# Reading substitutions in a minibinder against an S24 family peptidase

The target is a bacterial S24 family peptidase, possibly a single domain of it. Its site combines beta strands with neighboring loops and the end of the chain.

Target sequence: MLKVVSIKAQAGLVGFESPAKEYTELGLDLDALLIDKPSATFIALAQGHSMVRDGIFDGDLLIISRAEPITDMCICVANLNGVFICKRVDKRNRCLVAGSDDIAPYFLKEGDDFQIEGVVIRSIRLHKPLAHLVC

Starting binder, 63 residues: SGSFEFEVTIPQSQLIRFFFYRYGKPDEEIEKEAKELLKKNSGKSFREIYKIMRKFFKEKFGV

Predicted complex (target, then binder):
Amino acid sequence: MLKVVSIKAQAGLVGFESPAKEYTELGLDLDALLIDKPSATFIALAQGHSMVRDGIFDGDLLIISRAEPITDMCICVANLNGVFICKRVDKRNRCLVAGSDDIAPYFLKEGDDFQIEGVVIRSIRLHKPLAHLVC
Amino acid sequence: SGSFEFEVTIPQSQLIRFFFYRYGKPDEEIEKEAKELLKKNSGKSFREIYKIMRKFFKEKFGV
């Protein structure tokens, strides 16, 4: 559990709690901050460069919600014919849209094994690697 | 080419969670078995780990 220091300033009031007390009582809870429904959420790693125009880069941590509605052009993690991909879902045109000018939309074909696994609600840029993350 | 390679991988700790929510519910005994299966297959690629784990969870939940 991460601890964070919080110093509160009270405008117009006399007295406030000691900074030392705040250190011991506060914890940084990234789960509560970043995740609305933990039981419906999983974490994954982005690989490759197909979503760079959408701000998702190789090695980013993705927070994926299975409870989030699948809306037009939302960013999803999906399994397409046994492979996990990350794309925008164009519901109107039934195609998968990359965040890269070099990649044409992929139109879903009859016989495709396609399953949306969840909506990407947040990405986290890892400027230093996570030492304990094993794929 | 337009072929898809894995654009997302799932860390092993999250992969067990993923399959519990995809096919069933968390279960301590199944979790233990899943962790041992991961240990037994240490060093394999994500593609192979995913296939092994998918098969295991589908069998356990009858899907």
């Amino acid at each position: 559990m991460l601890k964070v220091v919080s110093i509160k300033a009270q405008a117009g009031l006399v007295g406030f709690e000691s900074p030392a007390k705040e250190y011991t009582e506060l914890g940084l809870d990234l789960d509560a901050l970043l995740i609305d429904k933990p039981s419906a959420t999983f974490i994954a790693l982005a690989q490759g460069h197909s979503m760079v125009r959408d701000g998702i880069f190789d090695g980013d941590l993705l927070i994926i919600s299975r409870a989030e509605p699948i809306t037009d052009m939302c960013i999803c993690v999906a399994n397409l014919n046994g492979v996990f991909i990350c794309k925008r879902v164009d519901k109107r045109n039934r195609c998968l849209v990359a965040g890269s000018d070099d990649i044409a939309p992929y139109f879903l074909k009859e016989g495709d094994d396609f399953q949306i696994e969840g909506v990407v609600i947040r990405s986290i840029r890892l400027h230093k690697p996570l030492a304990h993350l094993v794929c | 080419s337009g072929s898809f390679e894995f654009e997302v991988t799932i860390p092993q700790s999250q992969l067990i969670r993923f399959f519990f929510y995809r096919y069933g519910k968390p279960d301590e005994e199944i979790e233990k078995e899943a962790k041992e299966l991961l240990k037994k297959n240490s060093g394999k690629s994500f593609r192979e780990i995913y296939k092994i784990m998918r098969k295991f969870f589908k069998e356990k939940f009858g899907v």

The structures and binding effects here are a prediction model's presumably reasonable guesses, not measurements. Each candidate is compared with the parent, the best design so far. Substituted positions are always the binder's.

## T to S at position 9, P to L at 11, Q to R at 12, Y to F at 50

Strand position 9 pairs with target L45, loop position 11 touches L133, and helical positions 12 and 50 hydrogen-bond to V134 and N79. How does this candidate fare?

Result: Predicted affinity falls. No reliable pose emerges, leaving the cause open.

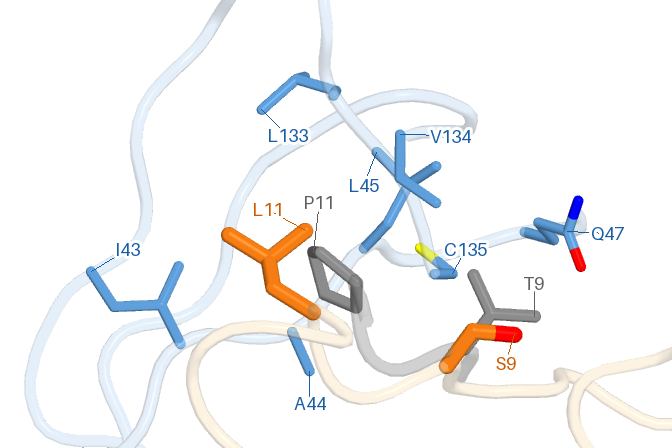
Positions 9 (T to S) and 11 (P to L) near target I43, L45 and L133, with old side chains gray, new ones orange and target residues blue. Throughout, dashed lines are the polar contacts of just the one model drawn; some don't hold up in repeat predictions, and the text doesn't count them.

## E to I at position 5, E to S at 7, T to W at 9, Q to L at 14

Loop position 5 grazes the target, strand position 7 forms a salt bridge with target K87, 9 touches C135, and helical 14 hydrogen-bonds to I43. What follows?

Result: The modelled interaction gets weaker. Placement is uncertain, and no single substitution can be blamed.

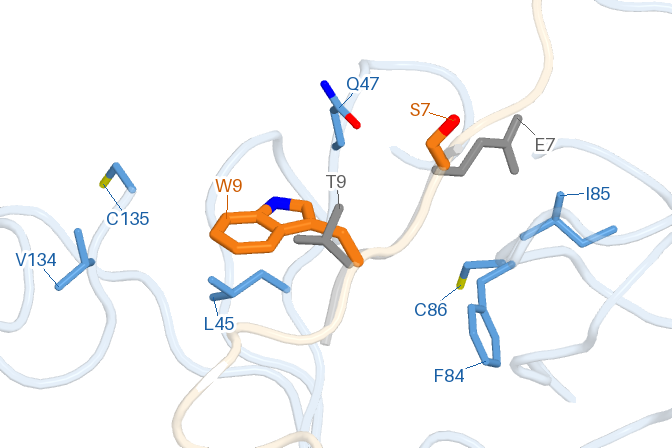
Positions 7 (E to S) and 9 (T to W) near target L45, Q47 and C135.

## F to M at position 6, T to S at 9, P to L at 11, Q to R at 12

The strand's phenylalanine rests on target V83 and F84, while 9, 11 and 12 meet L45, L133 and V134. What does this combination do?

Result: Predicted affinity rises, making this the parent. Methionine nestles among target A46, M51, I56, F57 and C86. Serine keeps the L45 pairing, and arginine adds a hydrogen bond to C135. Leucine, with the backbone NH that proline lacks, pairs with I43. The first candidate shares these last three substitutions, suggesting that methionine matters, although that candidate also changes position 50.

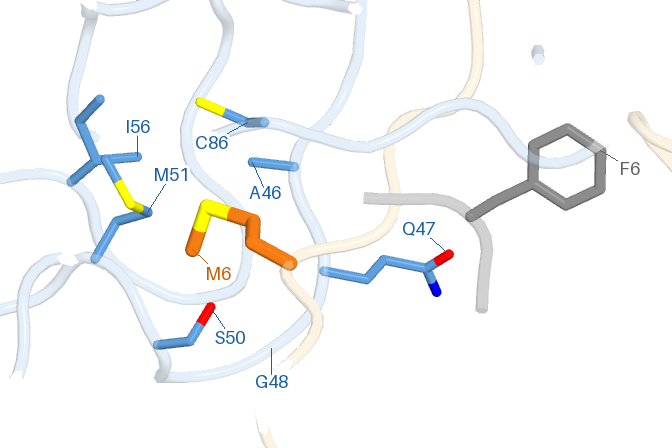
Position 6 (F to M), superimposed, near target A46, M51, I56 and C86.

## V to S at position 8, L to K at 11, Y to W at 21, R to K at 22

Strand position 8 touches target V77 and F84, and 11 touches I43 and L61. In the first helix, 21 meets R66 and 22 bridges to E117. What happens?

Result: The changes are predicted to destabilize the complex greatly. The pose shifts: tryptophan gains contacts and lysine 22 keeps the bridge, but 8 and 11 hardly reach the target. Lost hydrophobic packing is a likely cause.

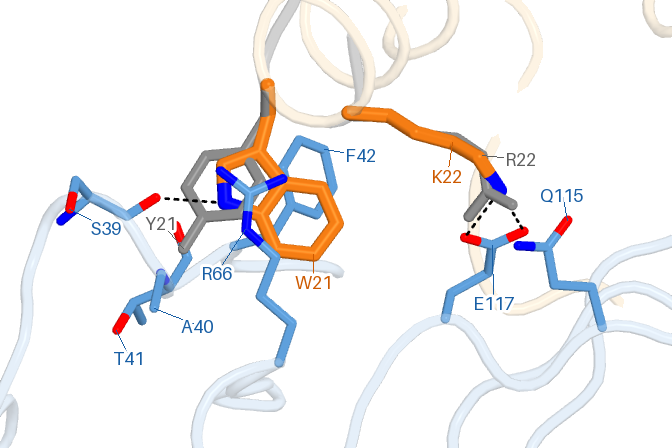
Positions 21 (Y to W) and 22 (R to K), superimposed, near target F42, R66 and E117.

## F to Y at position 4, L to Q at 11

These loop residues lie against target I103 and Y106, and I43 and L133, respectively. What does added polarity do?

Result: Predicted affinity falls sharply, with no dependable pose. Glutamine may suit the greasy patch at 11 poorly, though tyrosine could contribute.

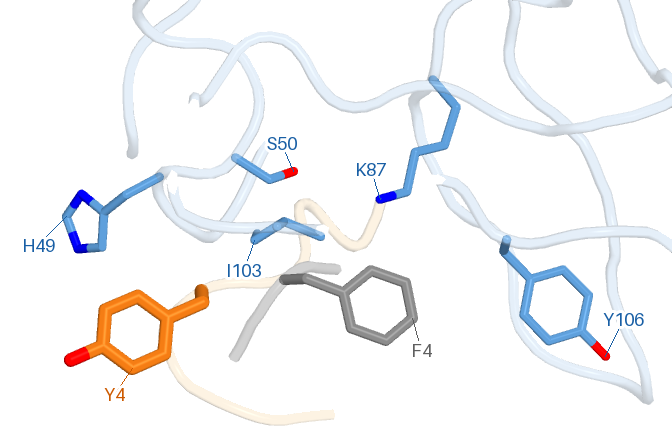
Position 4 (F to Y) near target K87, I103 and Y106.

## E to D at position 5, M to D at 6

Position 5 brushes target K87, and 6 sits by M51 and I56. How do two aspartates fare?

Result: They are expected to hurt. Aspartate 5 makes no lasting contact, while aspartate 6 hydrogen-bonds to target H49 and S50. Those bonds probably cannot repay the emptied hydrophobic pocket.

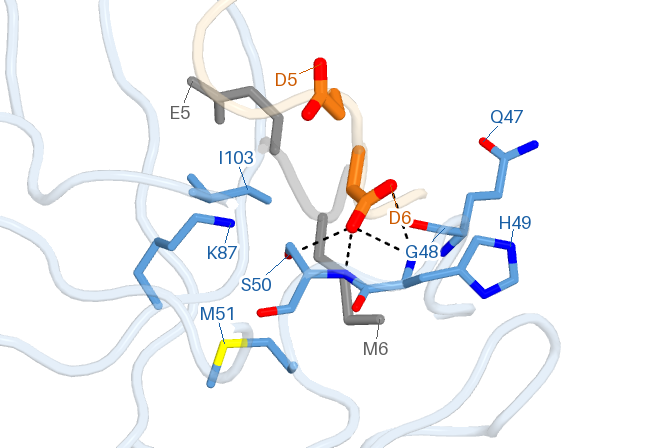
Positions 5 (E to D) and 6 (M to D) near target S50, M51 and K87.

## V to G at position 8, Y to K at 50

Both residues pack against target F84, and valine also pairs with its backbone. What is the effect?

Result: The modelled interaction gets much weaker, and no pose is convincing. Glycine plausibly costs both packing and strand rigidity, but lysine may share the blame.

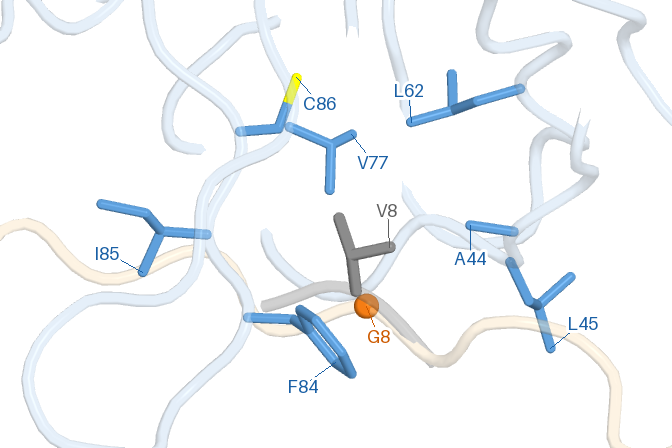
Position 8 (V to G) near target V77, F84 and C86.

## S to P at position 3, Q to N at 14

Loop position 3 skims target S50, and 14 hydrogen-bonds to the I43 backbone. Does the prediction move?

Result: The pair is predicted to stabilize the complex and is carried forward. Asparagine keeps the bond and packs against target F42, while proline has no steady contact. The shorter amide may fit better, or proline may stiffen the loop.

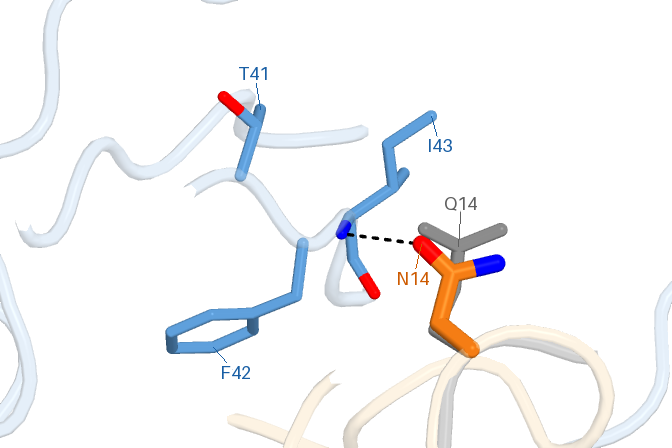
Position 14 (Q to N) near target T41, F42 and I43.

## F to E at position 4, E to L at 5, E to S at 7, F to W at 18

Position 4 now only grazes the target, 5 bridges to target K87, 7 pairs with Q47, and helical 18 covers F42 and F84. What changes?

Result: Predicted affinity holds level, and the parent stays. The bridge disappears, but serine keeps the backbone pairing and tryptophan covers the same patch, which may be what counts.

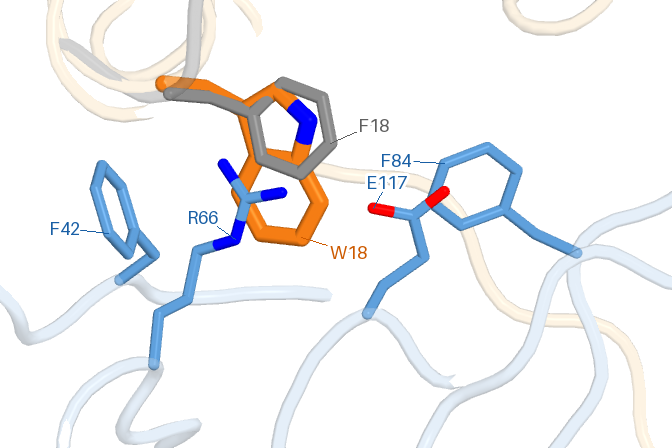
Position 18 (F to W) near target F42, R66, F84 and E117.

## Y to V at position 50

This tyrosine in the third helix leans on target F84. Does a smaller side chain matter?

Result: The modelled interaction is essentially unchanged, so tyrosine stays. Valine also reaches target F84, suggesting that the ring is dispensable.

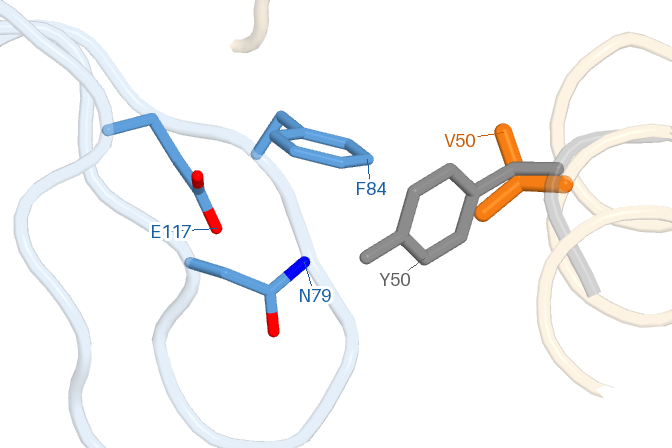
Position 50 (Y to V) near target N79 and F84.

## E to T at position 5, R to E at 12

Glutamate bridges to target K87, and arginine holds V134 and C135. How does this candidate compare?

Result: It is expected to hurt badly. Threonine touches target I85, and glutamate 12 loses C135. Since an earlier candidate tolerates losing the bridge, suspicion falls on 12, where an acid may repel the target's terminal carboxylate.

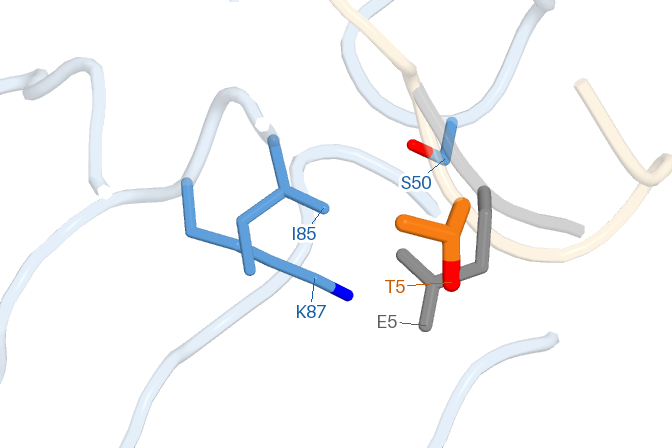
Position 5 (E to T) near target S50, I85 and K87.

## M to K at position 6, R to E at 12, R to E at 17, R to A at 22

Methionine fills its pocket, and the helical arginines engage target C135, P38 and E117, respectively. What is predicted?

Result: Predicted affinity falls steeply, without a trustworthy pose. Charge in the hydrophobic pocket and the lost arginine contacts are both plausible causes.

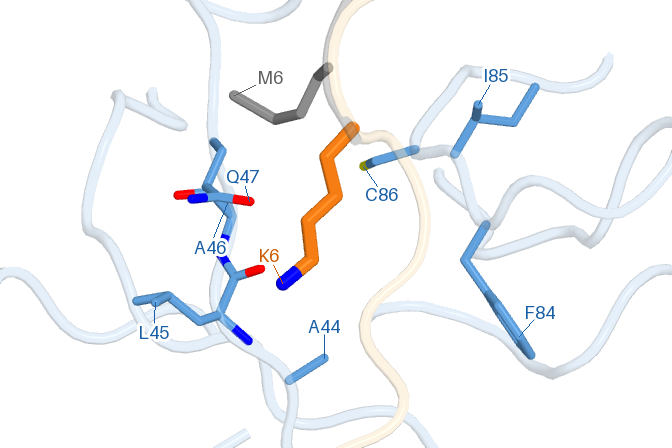
Position 6 (M to K), superimposed, near target A46, Q47 and C86.

## N to Y at position 14, Y to W at 21

Position 14 hydrogen-bonds to target I43, and 21 touches A40 and R66. What do larger side chains bring?

Result: Predicted affinity barely moves, and neither is kept. Both rings spread over target T41 and F42, but the I43 bond and binder F18's contact with target R66 vanish, perhaps cancelling the gain.

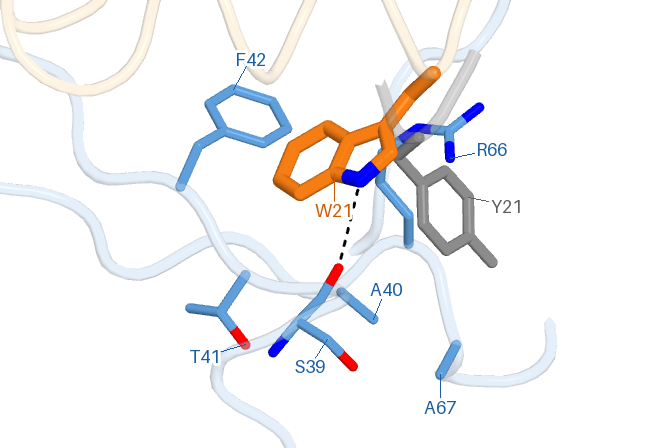
Position 21 (Y to W) near target S39, F42 and R66.

## E to G at position 5

This glutamate, just before the strand, bridges to target K87. What does removing its side chain do?

Result: The modelled interaction gets stronger, giving a new parent. Glycine's backbone hydrogen-bonds to target H49 and S50, and binder F4 regains target K87 and Y106. Glycine's flexibility probably lets the loop settle closer.

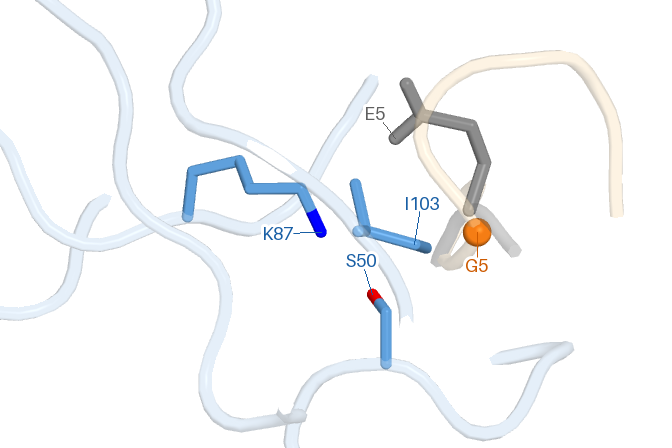
Position 5 (E to G) near target S50, K87 and I103.

## I to W at position 49

This third-helix isoleucine only just reaches target C135. How does tryptophan do?

Result: It is predicted to destabilize the complex. Contact stays marginal, and binder Y21 loses a hydrogen bond to target R66. The local contacts offer no clear explanation.

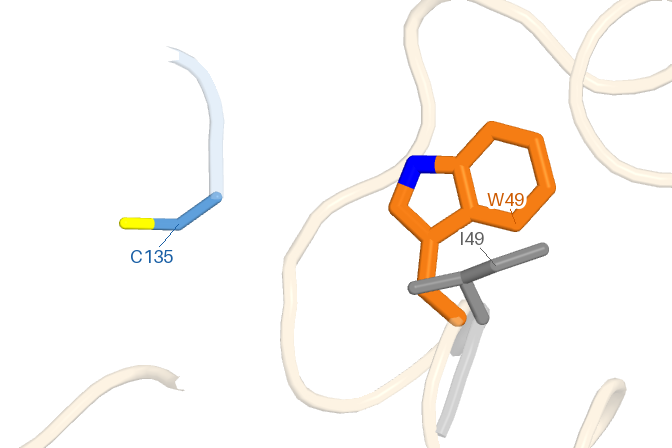
Position 49 (I to W) near target C135.

## R to Q at position 17, F to E at 18, Y to L at 21, R to N at 22

This helix face meets target P38, F42, R66 and E117. What does replacing it do?

Result: Predicted affinity falls far, and the binder finds no credible pose. Lost aromatic packing and an acid beside target E117 may both contribute.

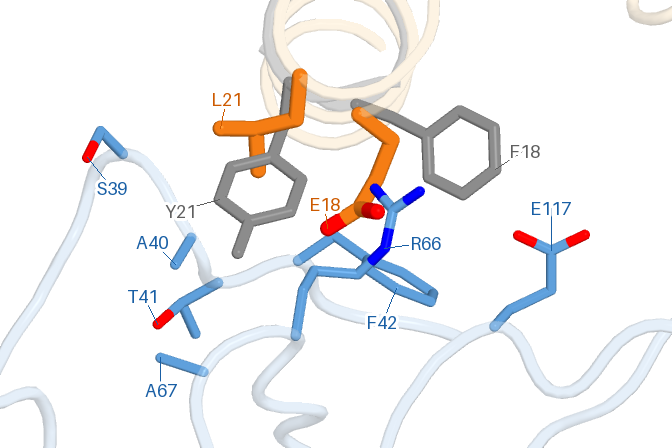
Positions 18 (F to E) and 21 (Y to L), superimposed, near target F42, R66 and E117.

## The final design

The best design is the candidate with glycine at 5, which also carries binder P3, M6, S9, L11, R12 and N14. Its interface is confidently modelled, and its predicted affinity is far above the start's.

Final sequence: SGPFGMEVSILRSNLIRFFFYRYGKPDEEIEKEAKELLKKNSGKSFREIYKIMRKFFKEKFGV

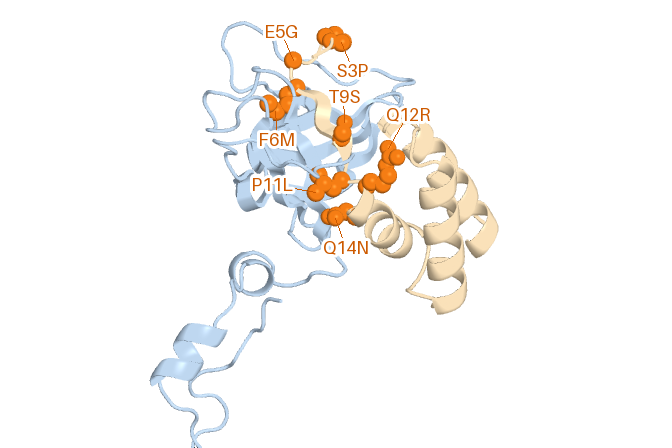
The final complex, target pale blue and binder pale orange, with side chains that differ from the start as orange spheres.

## What this target wants

The predictions favor a binder whose backbone pairs with target I43, L45, Q47, F84 and C86, entered through glycine at 5. They favor hydrophobic side chains along that stretch: methionine at 6, valine at 8 and leucine at 11. In the helix, they favor arginine at 12, a small amide at 14, aromatics at 18 and 21, and the retained arginines at 17 and 22. Positions 7 and 50 appear to accept smaller residues.

They disfavor charge at 6, polar residues at 8 or 11, glycine at 8, acids at 12 or 18, and tryptophan at 49. Only the preferences at 5, 49 and 50 rest on single substitutions; the others are inferred from combinations.